# Changing a minibinder against a DUF2283 domain-containing protein

The target was a bacterial DUF2283 domain-containing protein.

Target sequence: MNKVIKIIHDSVGETITVYFDDPEKSEVCEETGEGIILIKDKENNIIGFEKLYFKLEDDINPIFQLETNLARAK

Starting binder sequence: SSAVFEAAPEAPRSMIIRDVKRILERGVEEGLSVDTVVSALRNMVANPLARPVSQEEVDDVIKYVLERYRDEFPELYEELMRELN

Predicted structure:
């Protein structure tokens, strides 16, 4: 079974959005200032965020690297 | 009108309204082609809705939201409406 973390970059709008849970659970947004908007479910849990003002210079391709220390039973 | 937009929770509606404006601002500031702006709008609108929607439904949401910005971006509005209709 896979856990999906969804990352969406809008190069025109200059935003990046990260979901830690199913985007269909999105219910309300909360602005925090400094260009961060929290995405919350019906139970007020944070399930993602949007970062405004995420500009990449021309010719820059983003690379996303996942580093994790998963504690698993042997 | 757009039934898909009105049925959506507040978060996707708020993101769509805000992020459509940001795309229009960049389109004017950078002189982006109509095709580039349409592609960005379609991608941006489809993502917050999160469920399968047709391109026709996505385009209906776009046209519905564009009415909010007609006065602010009159030339781009007219170009986009021609492409979407």
């Amino acid at each position: 079974m896979n856990k999906v973390i969804k990352i969406i970059h809008d190069s025109v709008g200059e935003t990046i959005t990260v979901y830690f849970d199913d985007p269909e659970k999105s219910e309300v947004c909360e602005e925090t200032g400094e260009g961060i908007i929290l995405i919350k479910d019906k139970e007020n849990n944070i399930i993602g965020f949007e970062k405004l003002y995420f500009k990449l210079e021309d010719d820059i391709n983003p690379i996303f690297q996942l580093e994790t220390n998963l504690a698993r039973a042997k | 009108s757009s039934a898909v937009f009105e049925a959506a929770p507040e978060a996707p509606r708020s993101m769509i309204i805000r992020d459509v404006k940001r795309i229009l601002e960049r389109g004017v500031e950078e002189g982006l082609s109509v095709d580039t702006v349409v592609s960005a709008l379609r991608n941006m609108v489809a993502n917050p809705l999160a469920r399968p929607v047709s391109q026709e439904e996505v385009d209906d949401v776009i046209k519905y939201v564009l009415e909010r910005y007609r006065d602010e971006f009159p030339e781009l509005y007219e170009e986009l409406m021609r492409e979407l209709n």

All structures, and all judgments of whether a change helped, hurt or preserved binding, were computed rather than measured.

## 1. R18Y and D19K

The prediction was that R18Y with D19K greatly weakened binding. In the starting binder, R18 on helix 2 lay against target I37 and formed a salt bridge with target E50, while its neighbour D19 held a negative charge near that same glutamate. The mutant could not be placed reliably on the target. Lysine should relieve the charge repulsion, so suspicion fell on the bulky, uncharged tyrosine. The starting design remained the baseline.

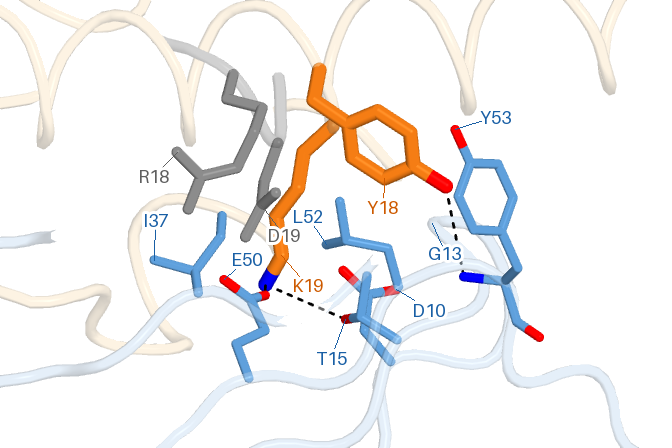
R18Y and D19K near target T15, I37, E50 and L52, with old side chains in gray, new ones in orange and target residues in blue. Here and below, any dashes link polar atoms that lie close in one sampled model; the text follows the consensus of the predictions, so the two can differ.

## 2. P9S and R18Y

For P9S with R18Y, the computed binding verdict was strongly unfavourable. Binder P9, in the loop before helix 2, had rested against target E27. No dependable model of the new complex emerged. Serine might have loosened the loop, but the feature shared with the first mutant was a tyrosine unable to make the salt bridge to target E50.

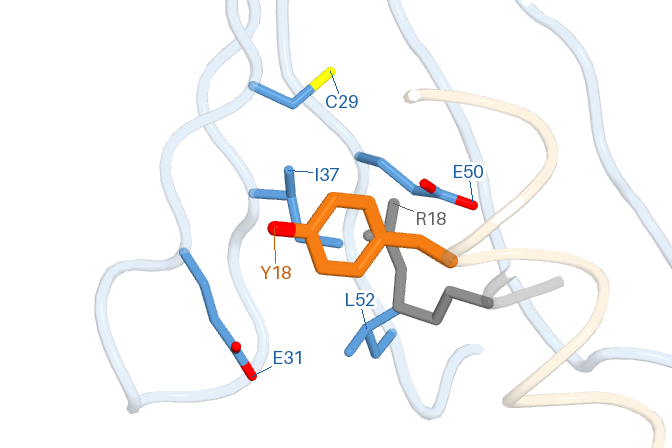
R18Y beside target I37, E50 and L52.

## 3. E10K and P12N

With E10K and P12N, interaction with the target was predicted to be heavily disfavoured. Binder E10 had shared a main-chain hydrogen bond with target strand residue E27, and binder P12 had only grazed target S26. The mutant's position was uncertain. Lysine can make the same backbone bond, so the contacts offered no clear explanation, although losing the rigid proline may have altered the start of helix 2.

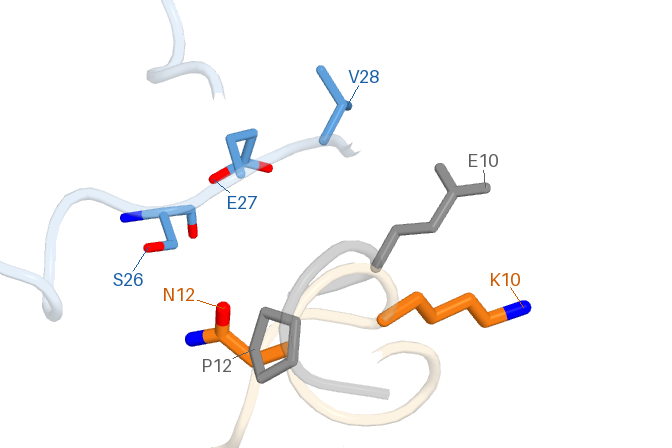
E10K and P12N laid onto the baseline pose, near target S26, E27 and V28.

## 4. E10A and R22N

Modelling E10A with R22N suggested much poorer binding. R22, on binder helix 2, had hydrogen-bonded to the backbone of target G13 and lain against target T15, L52 and Y53. The mutant gave no trustworthy arrangement to inspect. Alanine could in principle preserve the backbone bond to target E27, whereas asparagine was probably too short to cover the arginine's patch.

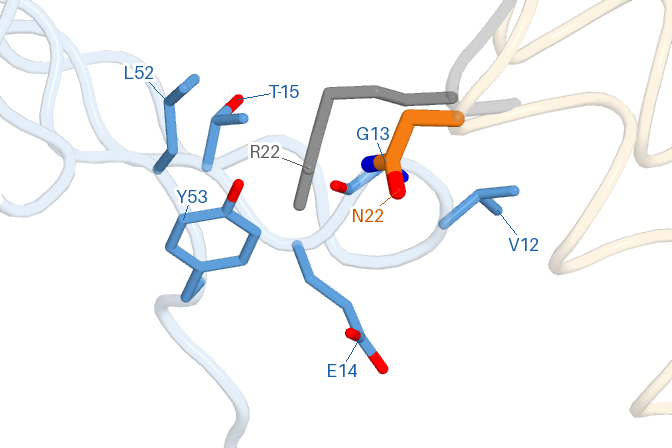
R22N laid onto the baseline pose, near target G13, T15, L52 and Y53.

## 5. I17L and D19K

I17L with D19K was predicted to strengthen binding. Where binder D19 had faced the like charge of target E50, K19 formed a salt bridge with it and added a hydrogen bond to target T15. Position 17, also on helix 2, made no consistent target contact as either isoleucine or leucine.

Other binder residues adjusted. P12 settled against target S26, and R18 reached target L52. R22 gained a salt bridge to target E14 while giving up its hydrogen bond to target G13 and its packing with L52 and Y53. Turning repulsion into attraction was the likeliest source of the gain, though a contribution from I17L could not be excluded. Both changes were carried forward as the new baseline.

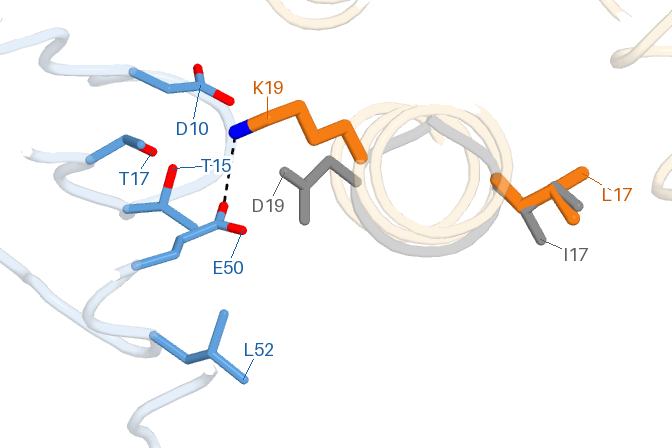
D19K and I17L with target D10, T15, T17, E50 and L52.

## 6. R18Y and T36I

The modelled binding verdict on R18Y with T36I was sharply unfavourable. In the baseline, binder R18 touched target I37 and L52 and paired with target E50, while T36 on binder helix 3 had no lasting contact. The mutant found no convincing fit. K19 was still available to pair with the glutamate, so one positive charge there apparently could not make up for replacing the arginine.

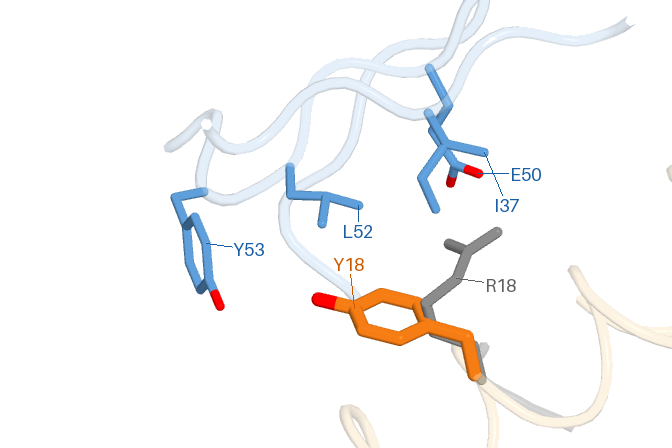
R18Y among target I37, E50, L52 and Y53.

## 7. P9S and T36I

Under P9S and T36I, interaction with the target was expected to be essentially unaffected. Binder S9 kept the packing against target E27 and added a hydrogen bond to it, I36 stayed out of the interface, and R18 lost its contact with target L52. An exposed hydrogen bond competes with water, which may explain why this one brought no net gain. Neither change was kept, but their tolerance pointed to R18Y as the problem in mutants 2 and 6.

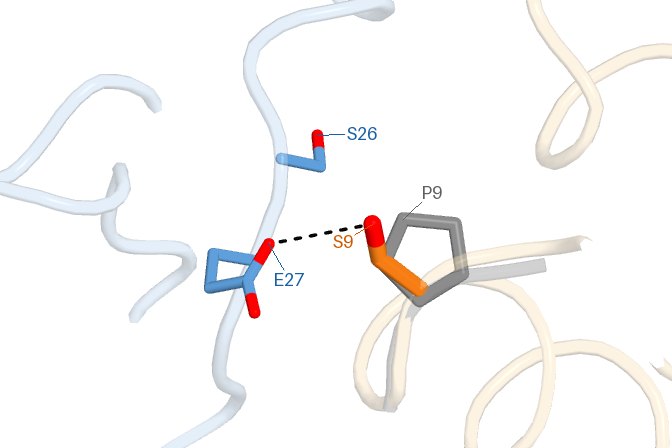
P9S next to target S26 and E27.

## 8. R18Y and A46V

Evaluating R18Y with A46V gave far poorer predicted binding. A46, on binder helix 3, had no regular target partner, and the new complex could not be modelled with confidence. The simplest reading again concerned position 18: a rigid ring could not imitate an arginine lying along target I37 and L52 with its charged tip at target E50.

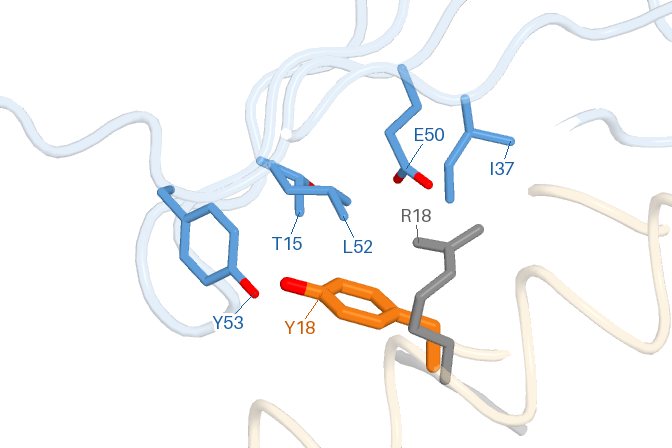
R18Y with target T15, I37, E50 and L52.

## 9. R18K and R26H

The expectation for R18K with R26H was greatly weakened binding. R26, further along binder helix 2, had hydrogen-bonded to the backbone of target V12, packed against target V12 and E14, and formed a salt bridge with E14. The mutant's contacts could not be assigned. Histidine is shorter and mostly neutral, while lysine keeps the charge but lacks arginine's broad hydrogen-bonding head. Either change could have contributed.

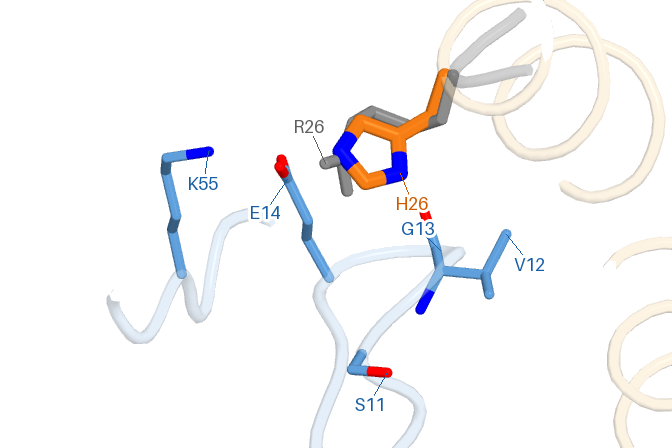
R26H near target S11, V12, G13, E14 and K55.

## 10. R18L and A50S

For R18L with A50S, the predicted effect on binding was very unfavourable. A50, in the binder loop after helix 3, had nestled against P23 and E24 on a target helix. No reliable placement was found for the mutant. Leucine could not form the salt bridge to target E50, and serine put a hydroxyl at a small packing contact, so both were plausible liabilities.

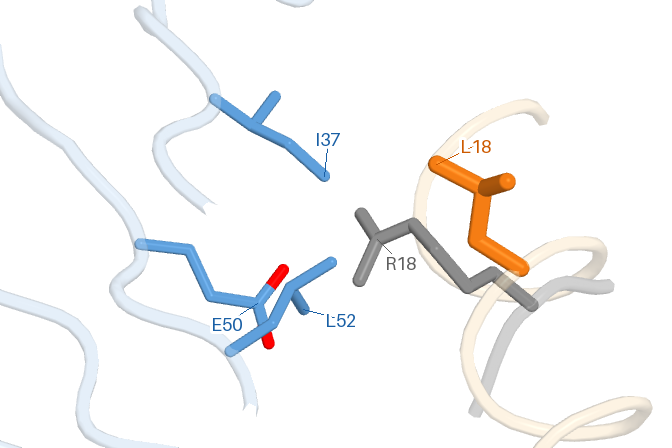
R18L beside target I37, E50 and L52.

## 11. R18W and R26Y

With R18W and R26Y, the computed interaction was strongly disfavoured. The two binder arginines had paired with target E50 and E14, respectively, and their replacements left the binding mode unresolved. Large aromatic rings offer packing surface but no positive charge, which probably suited these acidic sites poorly.

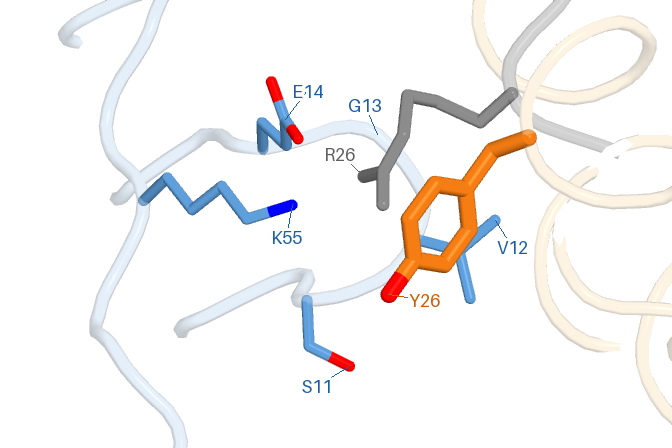
R26Y near target V12, E14 and K55.

## 12. R26H and R51G

Modelling R26H with R51G suggested poorer binding. Binder H26 retained the hydrogen bond to the backbone of target V12, but lost the salt bridge to target E14 and the packing against both residues. Binder loop position 51 only brushed target E24, before and after. The losses at position 26 were the more visible explanation, implying that arginine supplied useful reach and charge, although glycine might also have loosened the loop.

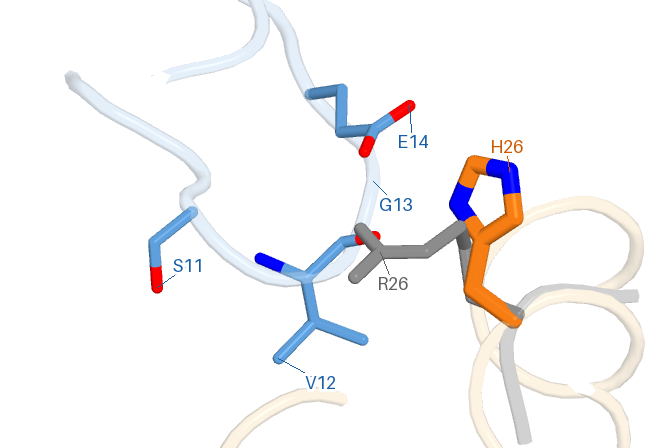
R26H alongside target S11, V12, G13 and E14.

## 13. P9S and M15R

P9S with M15R was predicted to weaken binding severely. M15, on binder helix 2, had sat against C29 and I39, a nonpolar patch on the target's strands. The mutant had no well-defined bound position. Because P9S had been tolerated in mutant 7, M15R was the likelier cause: burying a charge against hydrophobic side chains is costly, however useful arginine is elsewhere on the helix.

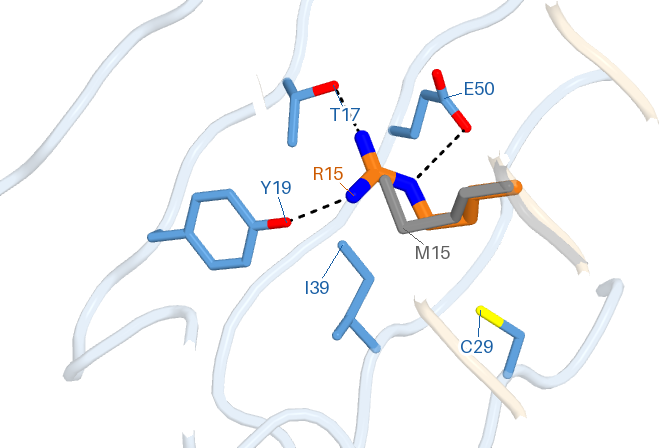
M15R among target Y19, C29, I39 and E50.

## 14. A11M and R26Y

The computed binding verdict on A11M with R26Y was strongly unfavourable. A11, early in binder helix 2, had fitted against target S26, E27 and V28 and made a backbone hydrogen bond with E27. With no credible model of the mutant complex, two explanations stayed open. Methionine may have crowded this close backbone approach, and tyrosine could not replace the salt bridge to target E14.

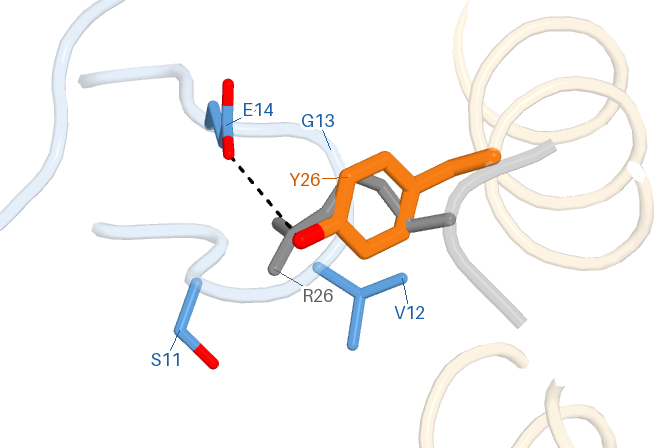
R26Y beside target S11, V12, G13 and E14.

## 15. K19R and R26E

Under K19R and R26E, interaction was expected to be heavily disfavoured. Binder K19 had engaged target T15 and E50, and binder R26 had paired with target E14. The new geometry was too uncertain to read. K19R preserved charge, whereas R26E put an acid where it would face another acid, making it the stronger suspect. Whether arginine could serve at position 19 remained unknown.

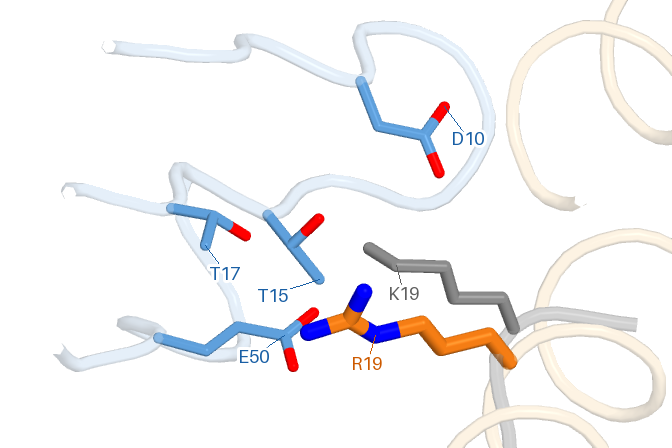
K19R laid onto the baseline pose, near target D10, T15, T17 and E50.

## 16. R18L and K19F

Assessing R18L with K19F gave much poorer predicted binding. Binder L18 still touched target L52 but no longer reached target I37. Binder F19 merely leaned on target E50, without the hydrogen bond to target T15. Both salt bridges to E50 were gone, probably leaving that carboxylate partly covered and without a countercharge. Binder R22 regained its bond to the backbone of target G13, and binder I23 met target D10, but these additions evidently did not compensate.

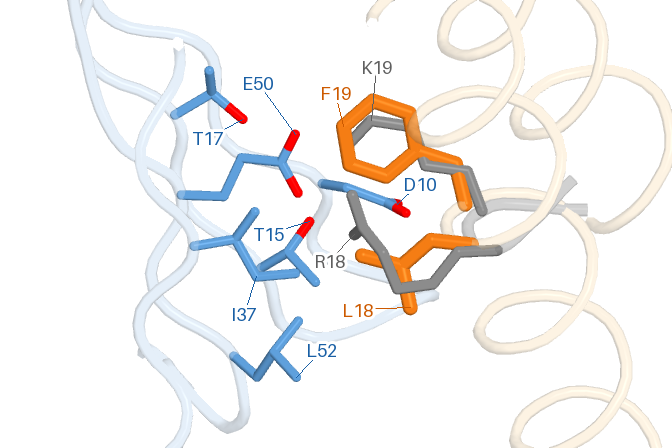
R18L and K19F with target T15, I37, E50 and L52.

## 17. R18M and N47I

The prediction was that R18M with N47I weakened binding. Binder M18 kept the contact with target I37 but lost target L52 and the salt bridge to E50, and binder K19 lost its hydrogen bond to target T15. On helix 3, I47 lay against target I8 as asparagine had. The drop was smaller than for other mutants at position 18, perhaps because flexible methionine mimicked arginine's nonpolar stem, though N47I could also have softened it.

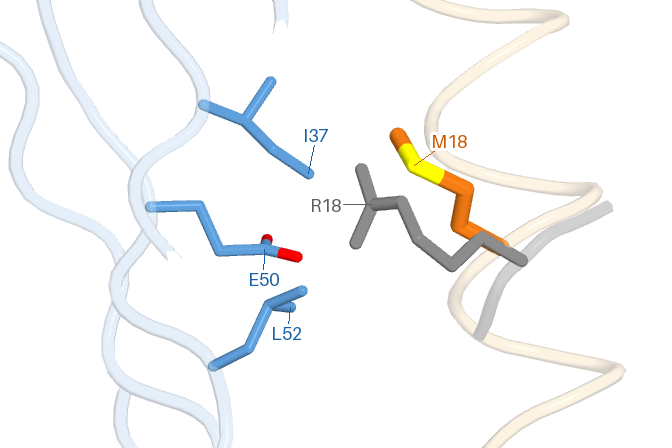
R18M beside target I37, E50 and L52.

## 18. R18H and A50S

For R18H with A50S, the modelled binding verdict was very unfavourable. The mutant could not be positioned with any certainty, so the fate of the binder loop's contacts with target P23 and E24 was unknown. Histidine probably lacked both the length and the dependable charge that let binder R18 span target I37, L52 and E50.

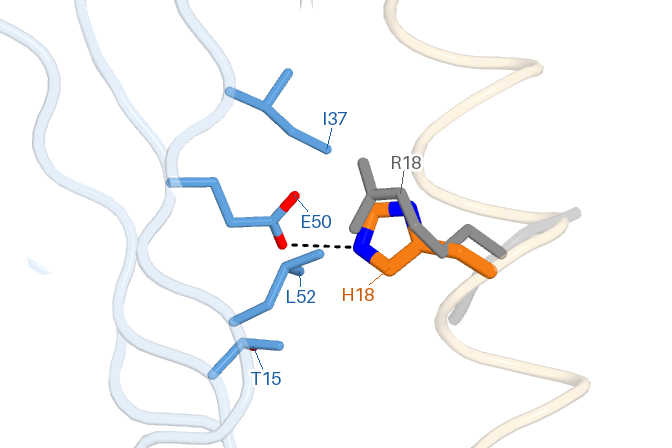
R18H near target T15, I37, E50 and L52.

## 19. A46V and P48V

With A46V and P48V, interaction with the target was predicted to be strongly favoured. Neither position, both on binder helix 3, made a persistent target contact before or after. Elsewhere, binder E10 gained a hydrogen bond to the backbone of target C29, and binder R22 returned to target Y53 while also nearing the like charge of target K55. Binder M44 lost its packing with target I8 and D10, and binder A50 drew away from target E24.

These mixed shifts did not explain so large a gain. Replacing proline restores a backbone hydrogen-bond donor, and the valines may have improved the binder's internal packing, but neither change was tested alone. Both were carried forward.

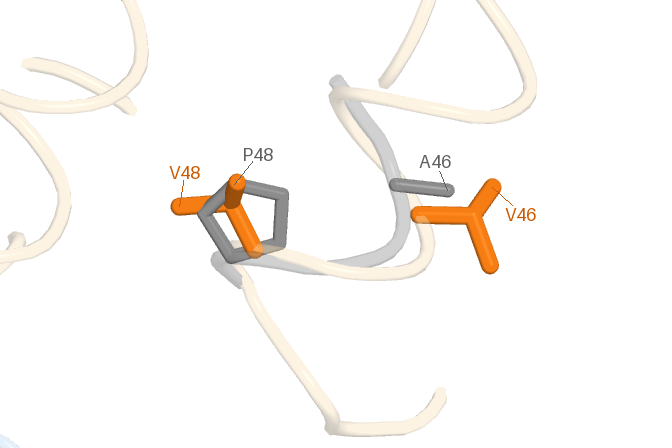
A46V and P48V on the binder, with no target residue close enough to be drawn.

## The resulting design

The best design overall was mutant 19, carrying I17L, D19K, A46V and P48V. Its predicted binding was far better than that of the start, and its interface was modelled with confidence.

Final binder sequence: SSAVFEAAPEAPRSMILRKVKRILERGVEEGLSVDTVVSALRNMVVNVLARPVSQEEVDDVIKYVLERYRDEFPELYEELMRELN

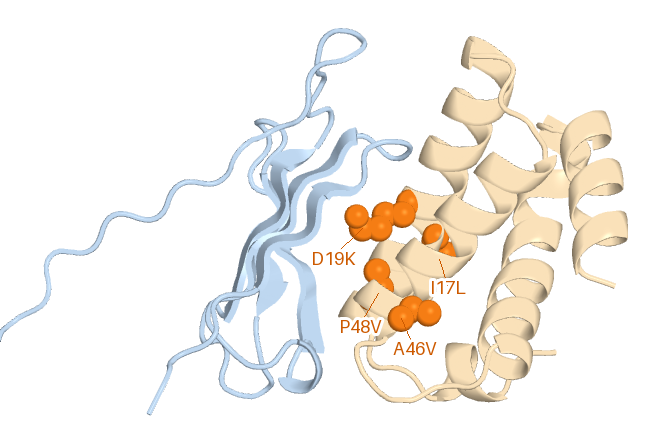
The whole final complex, with the target in pale blue, the binder in pale orange and the I17L, D19K, A46V and P48V side chains as orange spheres.

## What this target wants from a binder

The predictions favoured a helix presenting long, positive side chains to the target's glutamates. Binder R18 and K19 paired with target E50, and binder R22 and R26 with target E14. The arginines also supplied packing, against target I37 and L52, G13 and Y53, and V12, respectively.

Around those charges, the favoured design kept close, largely nonpolar contacts: binder M15 on target C29 and I39, binder I23 and A40 on target V12, and a small A11 where the binder's backbone met target E27. Binder N47, A50 and R51 covered target I8, P23 and E24. Away from the contact surface, the predictions preferred valines at binder positions 46 and 48, taken together, over alanine and proline.

The models argued against an acid facing target E50 or E14, a charge at binder position 15, and aromatic, aliphatic or shorter replacements for binder R18 and R26. Bulk at position 11, a short side chain at 22 and the loss of P12 also looked risky, though each of these was seen only alongside another change.